Target, a bacterial TIGR03643 family protein: MVEKKNLKEFEISEIIEMALSDHVSFSQIESQYGLSDKQVKQLMRENLKPSSYKNWRTRVRKFGDRRQSYK
Starting binder, a nanobody: QVQLVESGGGSVQAGGSLRLSCAASGSISSIKSMAWFRQAPGKGREGVAVISSGTYYADAVKGRFTISQDNAKNTLYLQMNSLKPEDTAMYYCAAAKHPVLRRGFGNPDLYYYWGQGTQVTVSS

Computed backbone of the complex, before any changes:
Amino acid sequence: MVEKKNLKEFEISEIIEMALSDHVSFSQIESQYGLSDKQVKQLMRENLKPSSYKNWRTRVRKFGDRRQSYK
Amino acid sequence: QVQLVESGGGSVQAGGSLRLSCAASGSISSIKSMAWFRQAPGKGREGVAVISSGTYYADAVKGRFTISQDNAKNTLYLQMNSLKPEDTAMYYCAAAKHPVLRRGFGNPDLYYYWGQGTQVTVSS
Repeated sequence: MVEKKNLKEFEISEIIEMALSDHVSFSQIESQYGLSDKQVKQLMRENLKPSSYKNWRTRVRKFGDRRQSYK
Repeated sequence: QVQLVESGGGSVQAGGSLRLSCAASGSISSIKSMAWFRQAPGKGREGVAVISSGTYYADAVKGRFTISQDNAKNTLYLQMNSLKPEDTAMYYCAAAKHPVLRRGFGNPDLYYYWGQGTQVTVSS
């Protein structure tokens, strides 16, 4: 189980923008910052308003490129 | 929770000035960036200016608009000079829980808190 990382504010901003991008996968975020999918989702929930978070989650599920398995 | 309330909108003739205010209340220590957006009828919401790790402006308002903030960071201002009819829009105050980057400041999805908006109308 990966421990929660201490992220600088600049890193938080970069991760949020990477996660919103259609061209950056969860695997790329994990490779660069060591965050799991769950940690990225929590960061997005904390920083995006609820409607934007829901839309982001729907887009991520629809494209599938950020999630290799469902269920 | 943070509440944002805009004021200072109104009608002016082209070439005039207005100063918008946005009062923030609640857990304002969680706010890391504050911005103004605007939306004209039939158009998308666009970023106007932001105070974050730096201060950024949309090209259309550079040199005419100035964003500023009081010392307690509970009131955000937008001084709008040399107003043009194309500045007519509903102006919104917005706040993010993280610093926003120069290239992305105009993306509304980055902003957690929003005000109700104040109308600015510039007649020729």

Numbering runs sequentially along each chain as shown, not by an antibody scheme. The target site is mostly helical. One stretch runs from Glu9 to Leu20 and mixes acidic residues (Glu9, Glu14, Glu17) with nonpolar ones (Ile12, Ile16, Leu20). A second runs from Arg45 to Asn55 and includes a short loop at Leu48 and Lys49. The nanobody reaches the site with CDR1 and, above all, with its long CDR3. All structures and binding changes here are computed by a model that judges predicted interfaces, not measured, and whether any of these designs truly binds is unknown.

## H98Q/Y112L

Both mutations fall in CDR3. In the template, His98 packs against the target's Ile16 and hydrogen-bonds to its Asn47, while Tyr112 lies against Leu48 and Lys49 of the target loop. The double variant scores below the template, which stays in place. The model gives no reliable placement for either new side chain, so the contacts cannot explain the drop. One possible reason is that leucine lacks tyrosine's aromatic ring, but the two mutations are not separated.

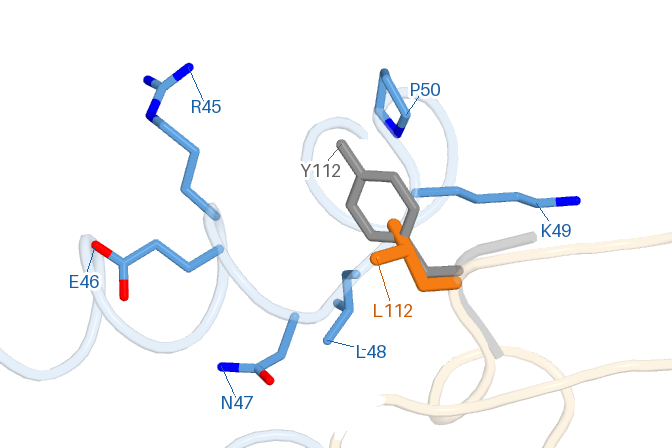
Close-up of Y112L, with the old side chain in gray, the new one in orange and target residues Arg45 to Pro50 in blue. Each close-up shows one of several predicted models, with close polar atoms joined by dashes; a bond that most other predictions lack is treated as absent in the text.

## K32Y

Lys32 is in CDR1, where it packs on the target's Glu9 and forms a salt bridge with it. The mutation puts a tyrosine there. It is predicted to be strongly deleterious, and the template is kept. Tyr32 has no dependable modelled position. The likely reason is charge: tyrosine is neutral and cannot replace lysine's ionic partnership with an acidic residue.

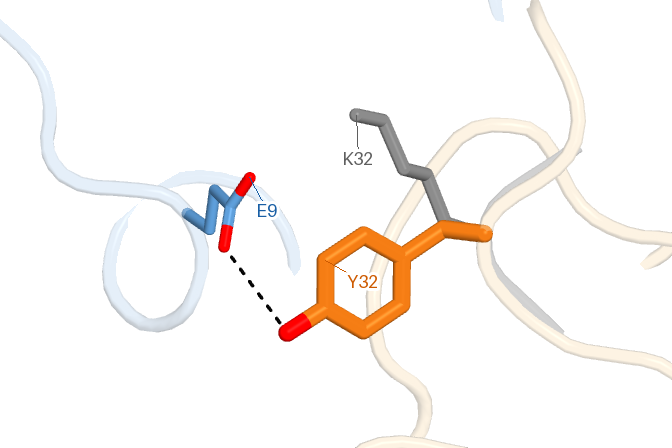
Close-up of K32Y beside the target's Glu9.

## L101Y/R103Y

Two CDR3 residues change to tyrosine. Leu101 packs on Phe10, Ser13, Glu14 and Glu17 of the target, and Arg103 makes a salt bridge with Glu17. Together the mutations are expected to hurt badly, so the template does not change. Neither tyrosine is placed with confidence. Loss of the positive charge facing Glu17 probably contributes, though the pair cannot show how much each position matters.

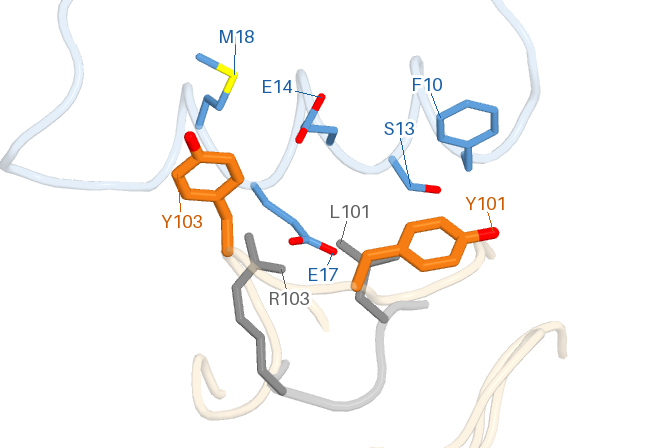
Close-up of L101Y and R103Y with the target's Phe10, Ser13, Glu14, Glu17 and Met18.

## L110P

Leu110, late in CDR3, packs on the target's Leu20. The mutation replaces it with proline, also nonpolar. The variant is expected to reduce affinity, and the template carries on unchanged. Pro110 is not confidently positioned, so there are no new contacts to compare. Proline's ring restricts the backbone, which may suit this part of the loop poorly, but that remains a guess.

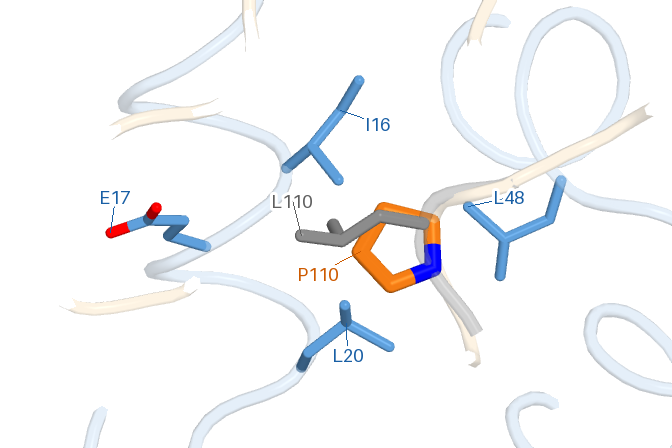
Close-up of L110P with the target's Ile16, Glu17, Leu20 and Leu48.

## K32H

Position 32 in CDR1 is changed again, this time to histidine. The lysine it replaces still packs on the target's Glu9 and pairs with it through a salt bridge. This variant scores below the template, which is retained. The model cannot settle where His32 goes. Histidine is mostly uncharged at neutral pH, so a weaker attraction to Glu9 is the plausible cause.

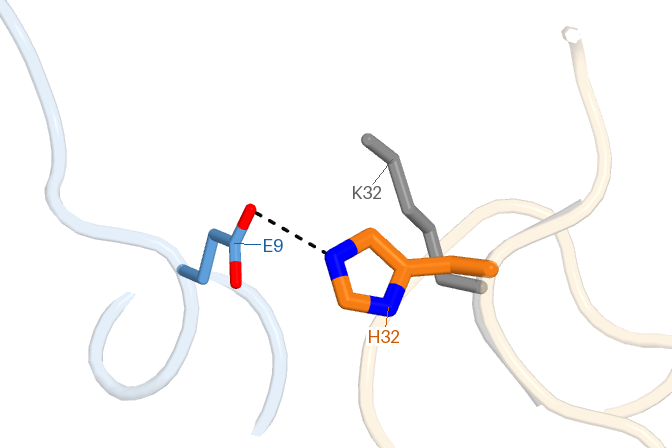
Close-up of K32H beside the target's Glu9.

## G104M/Y112W

Both mutations are in CDR3. Gly104, with no side chain to offer, only grazes the target's Glu17, and Tyr112 packs on Leu48 and Lys49. The pair is predicted to boost binding and becomes the new template. Met104 now packs on Glu17 and Leu20, while Trp112 spreads over Glu46, Asn47, Leu48, Lys49 and Pro50. Larger side chains covering more of the target would account for the gain, but the two contributions are not isolated.

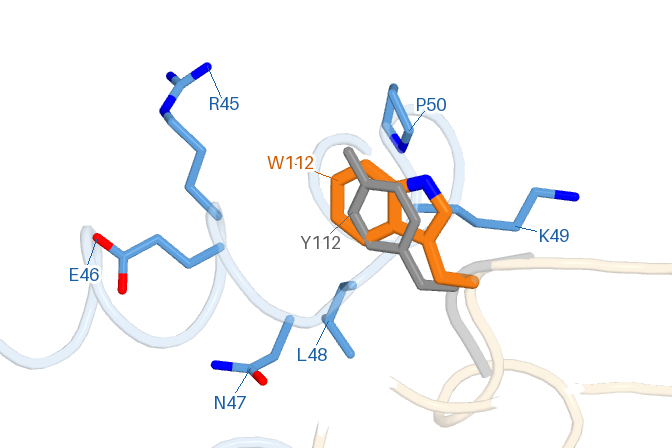
Close-up of Y112W over target residues Arg45 to Pro50.

## K97R/H98F

These neighbors sit early in CDR3. In the current template, Lys97 makes only light contact with the target's Glu46 and Asn47, and His98 packs on Ile16 and Asn47. Changing both is expected to enhance affinity, and the double variant is the template from here on. Arg97 hydrogen-bonds to the backbone of Glu46, and Phe98 packs on Ser13 as well as Ile16 and Asn47. Leu110 gives up its packing on Leu20. Phenylalanine's larger nonpolar surface probably suits Ile16, although the credit cannot be divided from this variant alone.

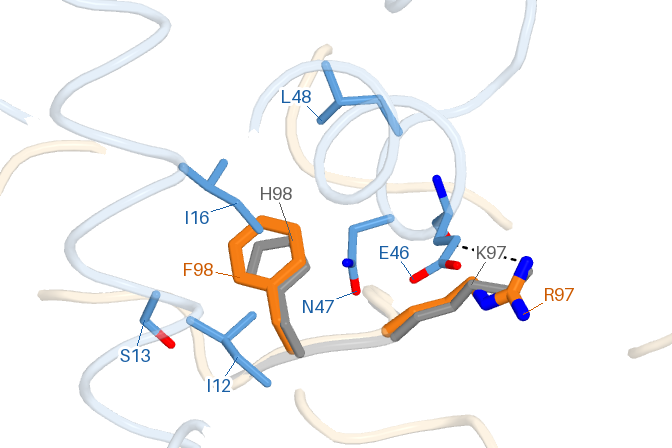
Close-up of H98F and K97R with the target's Ile12, Ser13, Ile16, Glu46, Asn47 and Leu48.

## K32Q

Lys32 of CDR1, still packed on and salt-bridged to the target's Glu9, becomes glutamine. The mutation is predicted to diminish binding, leaving the template as it was. Gln32 turns to the target's Lys5, packing on it and hydrogen-bonding to it. Elsewhere the binder gains packing: Met34 on Met1, Ile51 on Val2 and Ser53 on Phe10. These extra contacts do not rescue the score, perhaps because neutral glutamine cannot replace the ionic pairing with Glu9.

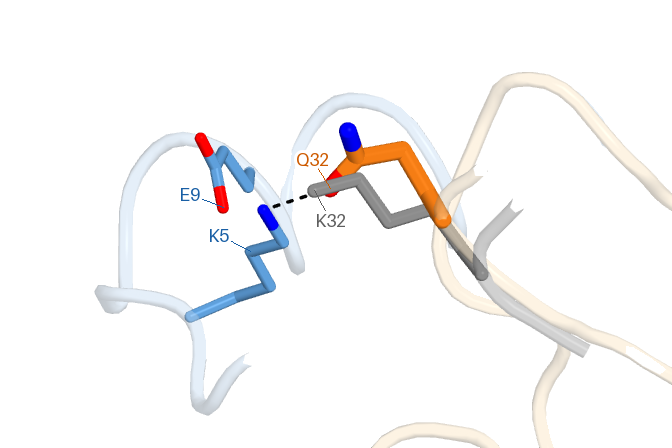
Close-up of K32Q with the target's Lys5 and Glu9.

## L110V

Leu110 in CDR3 has only slight contact with the target's Ile16, Leu20, Asn47 and Leu48 in the current template. The mutation trims it to valine, a smaller nonpolar residue. This single change scores above the template and replaces it. Val110 itself still touches the target only lightly, at Leu20, Asn47 and Leu48. Around it, Met104 gains packing on Ile16 but loses Leu20, and the backbone of Asp109 gains a hydrogen bond to Ser52. The smaller side chain may let its neighbors settle better, but these modest shifts do not fully explain the improvement.

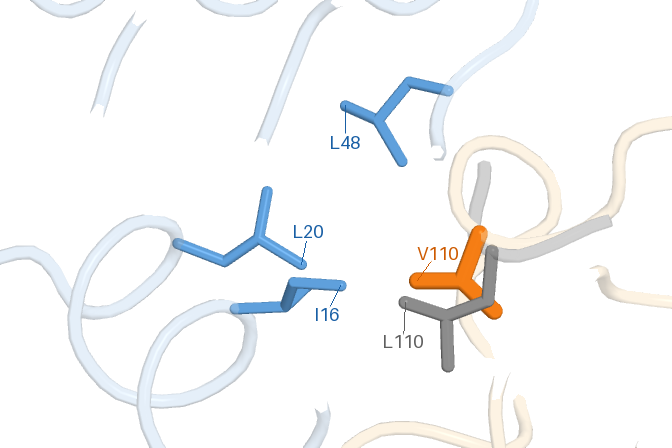
Close-up of L110V with the target's Ile16, Leu20 and Leu48.

## R103Y/D109Y

Two charged CDR3 residues become tyrosine. Arg103 forms a salt bridge with the target's Glu17. Asp109 packs on Ser52 and hydrogen-bonds to it through both backbone and side chain. The double variant is predicted to be severely deleterious, and the template holds. Tyr103 scarcely meets Glu17. Tyr109 keeps the backbone hydrogen bond and packs on Ser52 and Asn55, but the side-chain hydrogen bond is gone, as is Met104's packing on Ile16. Losing the charge opposite Glu17 likely matters, with the share owed to position 109 left open.

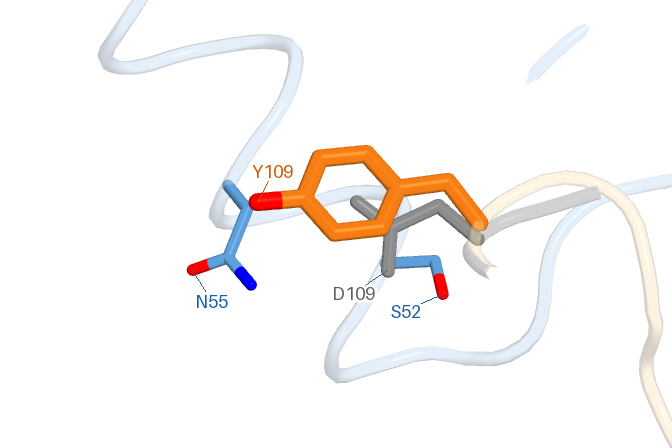
Close-up of D109Y with the target's Ser52 and Asn55.

## D109G/Y111T

Asp109 again changes, now to glycine, alongside Tyr111 to threonine. In the template, Asp109 holds the target's Ser52 by packing and by backbone and side-chain hydrogen bonds, whereas Tyr111 merely brushes Lys49. Together these mutations are expected to hurt by a wide margin, so the template is not replaced. Neither new residue has a pose worth reading. Glycine has no side chain with which to hold Ser52, which may be part of the cause, but the effect of Y111T is not separated.

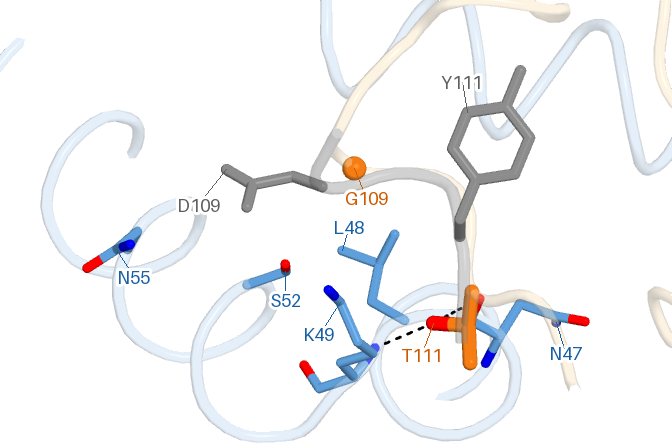
Close-up of D109G and Y111T with the target's Asn47, Leu48, Lys49, Ser52 and Asn55.

## D109T/W112Q

This variant pairs threonine at 109 with glutamine at 112. Asp109 has its packing and hydrogen bonds at the target's Ser52, and Trp112 packs on Asn47, Leu48, Lys49 and Pro50. The combination scores far below the template, which remains. No trustworthy position emerges for either replacement. Glutamine is smaller than tryptophan and not aromatic, so lost coverage of the loop is a reasonable suspicion, with any added cost from D109T unresolved.

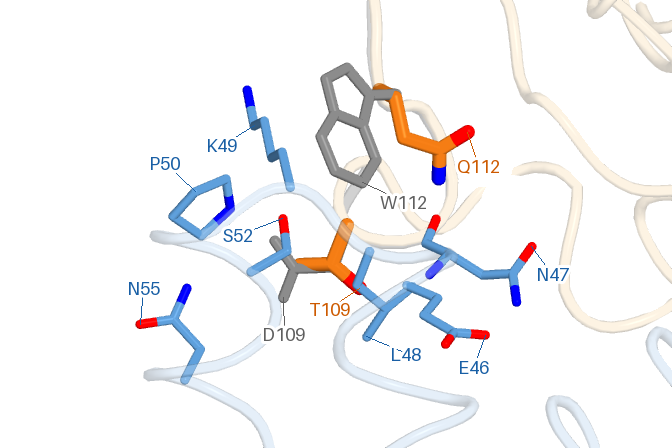
Close-up of W112Q and D109T, laid onto the earlier design's pose, with target residues Glu46 to Pro50, Ser52 and Asn55.

## P99A/R103K

Pro99 in CDR3 packs on the target's Glu9, and its backbone hydrogen-bonds to Ser13. Arg103 keeps its salt bridge with Glu17. The mutations shorten the first side chain and exchange one basic residue for another. The pair is predicted to be neutral, and the template stays. Ala99 retains the backbone hydrogen bond but not the packing, Lys103 packs on Glu17 without a listed salt bridge, and Lys32 loses its salt bridge with Glu9. Keeping a positive charge at 103 may be what limits the damage.

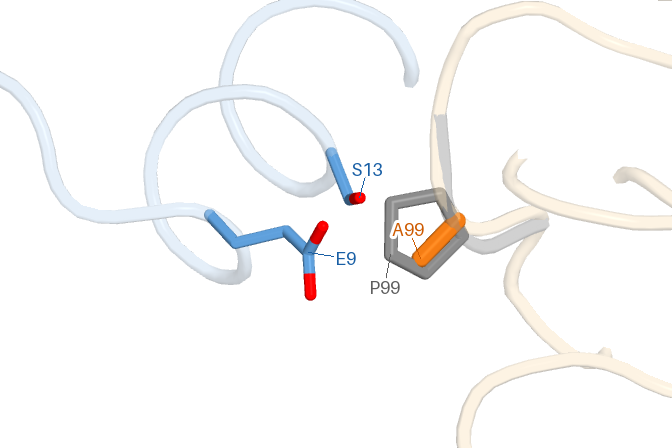
Close-up of P99A in the P99A/R103K variant, with the target's Glu9 and Ser13.

## P99A

Here the proline-to-alanine mutation stands alone. Pro99 supplies packing on the target's Glu9 and a backbone hydrogen bond to Ser13. The variant scores level with the template, so nothing is carried forward. Ala99 loses the packing and keeps the hydrogen bond. The side chain at 99 therefore seems to contribute little, presumably because the surviving bond comes from the backbone.

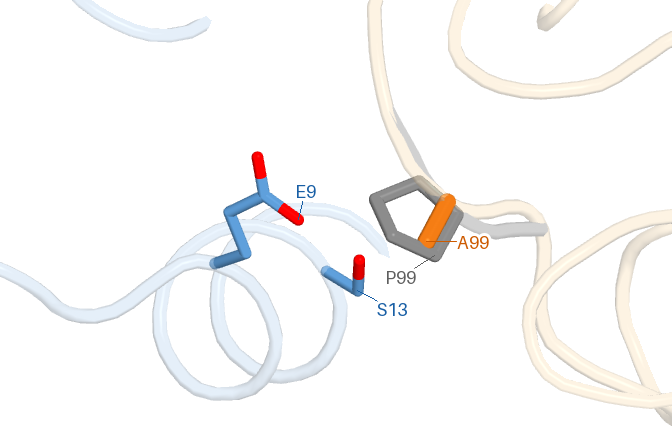
Close-up of P99A as a single mutation, with the target's Glu9 and Ser13.

## F98V

Phe98 in CDR3 packs on the target's Ser13, Ile16 and Asn47. The mutation replaces it with valine, also nonpolar but smaller and without a ring. Predicted binding falls sharply, and the template is unchanged. Val98 still packs on Ile16 and Asn47. However, Arg97 loses its hydrogen bond to the Glu46 backbone, Leu101 its packing on Glu17, and Met104 trades Ile16 for Ser13. Valine probably fills too little space here to keep the surrounding contacts in order.

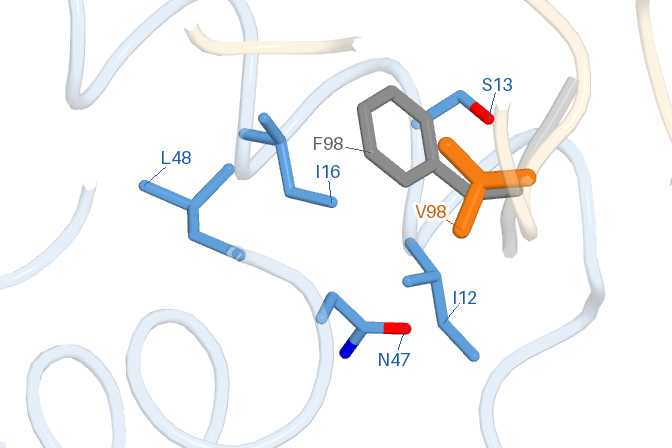
Close-up of F98V with the target's Ile12, Ser13, Ile16, Asn47 and Leu48.

## R97K/P99H

Both mutations lie in CDR3. Arg97 hydrogen-bonds to the backbone of the target's Glu46. Pro99 packs on Glu9, and its backbone hydrogen-bonds to Ser13. The double variant is expected to make no real difference, so the template stands. Lys97 has only light contact with Glu46 and Asn47, while His99 keeps the earlier contacts and adds a hydrogen bond to Glu9. A small loss and a small gain might cancel, but the pair cannot prove it.

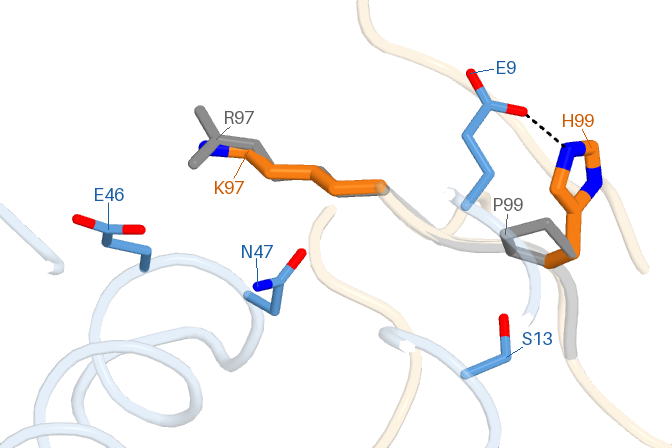
Close-up of P99H and R97K with the target's Glu9, Ser13, Glu46 and Asn47.

## The resulting design

The best design overall is the L110V variant, which also carries G104M, Y112W, K97R and H98F. It is predicted to bind far better than the starting nanobody, with a confidently modelled interface.

Final binder: QVQLVESGGGSVQAGGSLRLSCAASGSISSIKSMAWFRQAPGKGREGVAVISSGTYYADAVKGRFTISQDNAKNTLYLQMNSLKPEDTAMYYCAAARFPVLRRMFGNPDVYWYWGQGTQVTVSS

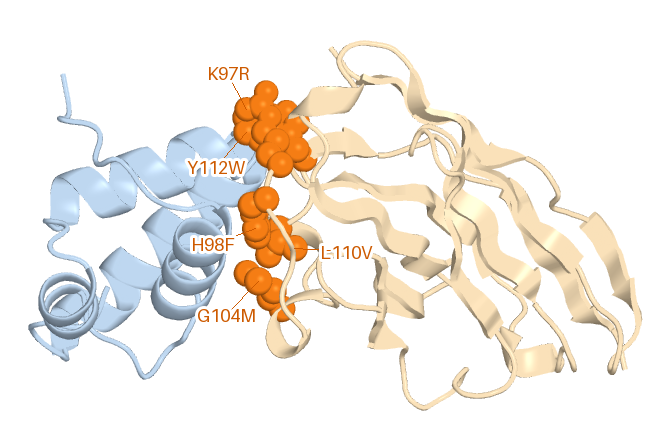
The whole final complex, with the target in pale blue, the binder in pale orange and the side chains that differ from the start as orange spheres.

## What this target wants from a binder

The predictions favor positive charge facing the acidic helix. At position 32, lysine opposite the target's Glu9 outscores tyrosine, histidine and glutamine. At 103, a basic residue suits Glu17: lysine in place of arginine costs little alongside P99A, while both variants with tyrosine there fare far worse, though each also carries another mutation.

Position 98 favors a large, nonpolar aromatic side chain against Ile16 and Asn47. Phenylalanine arrives together with K97R, but valine alone is clearly expected to hurt. At 112, a broad aromatic residue looks best over the loop from Asn47 to Pro50; tryptophan appears in a gain, leucine and glutamine in losses, always with a partner mutation. Methionine at 104 adds nonpolar contact with Ile16 and Glu17, yet its own share is untested.

Position 109 favors aspartate at Ser52, since every variant replacing it falls far behind, but none tests it alone. At 110, valine is preferred to leucine, and proline is best avoided. Leucine at 101 packs well on Ser13, Glu14 and Glu17, but its only replacement came with R103Y.

Positions 97 and 99 look more forgiving. Lysine or arginine may serve at 97, and 99 accepts alanine, while its backbone keeps the bond to Ser13. Above all, the predictions advise against removing positive charge near Glu9 and Glu17, or shrinking the side chain at 98.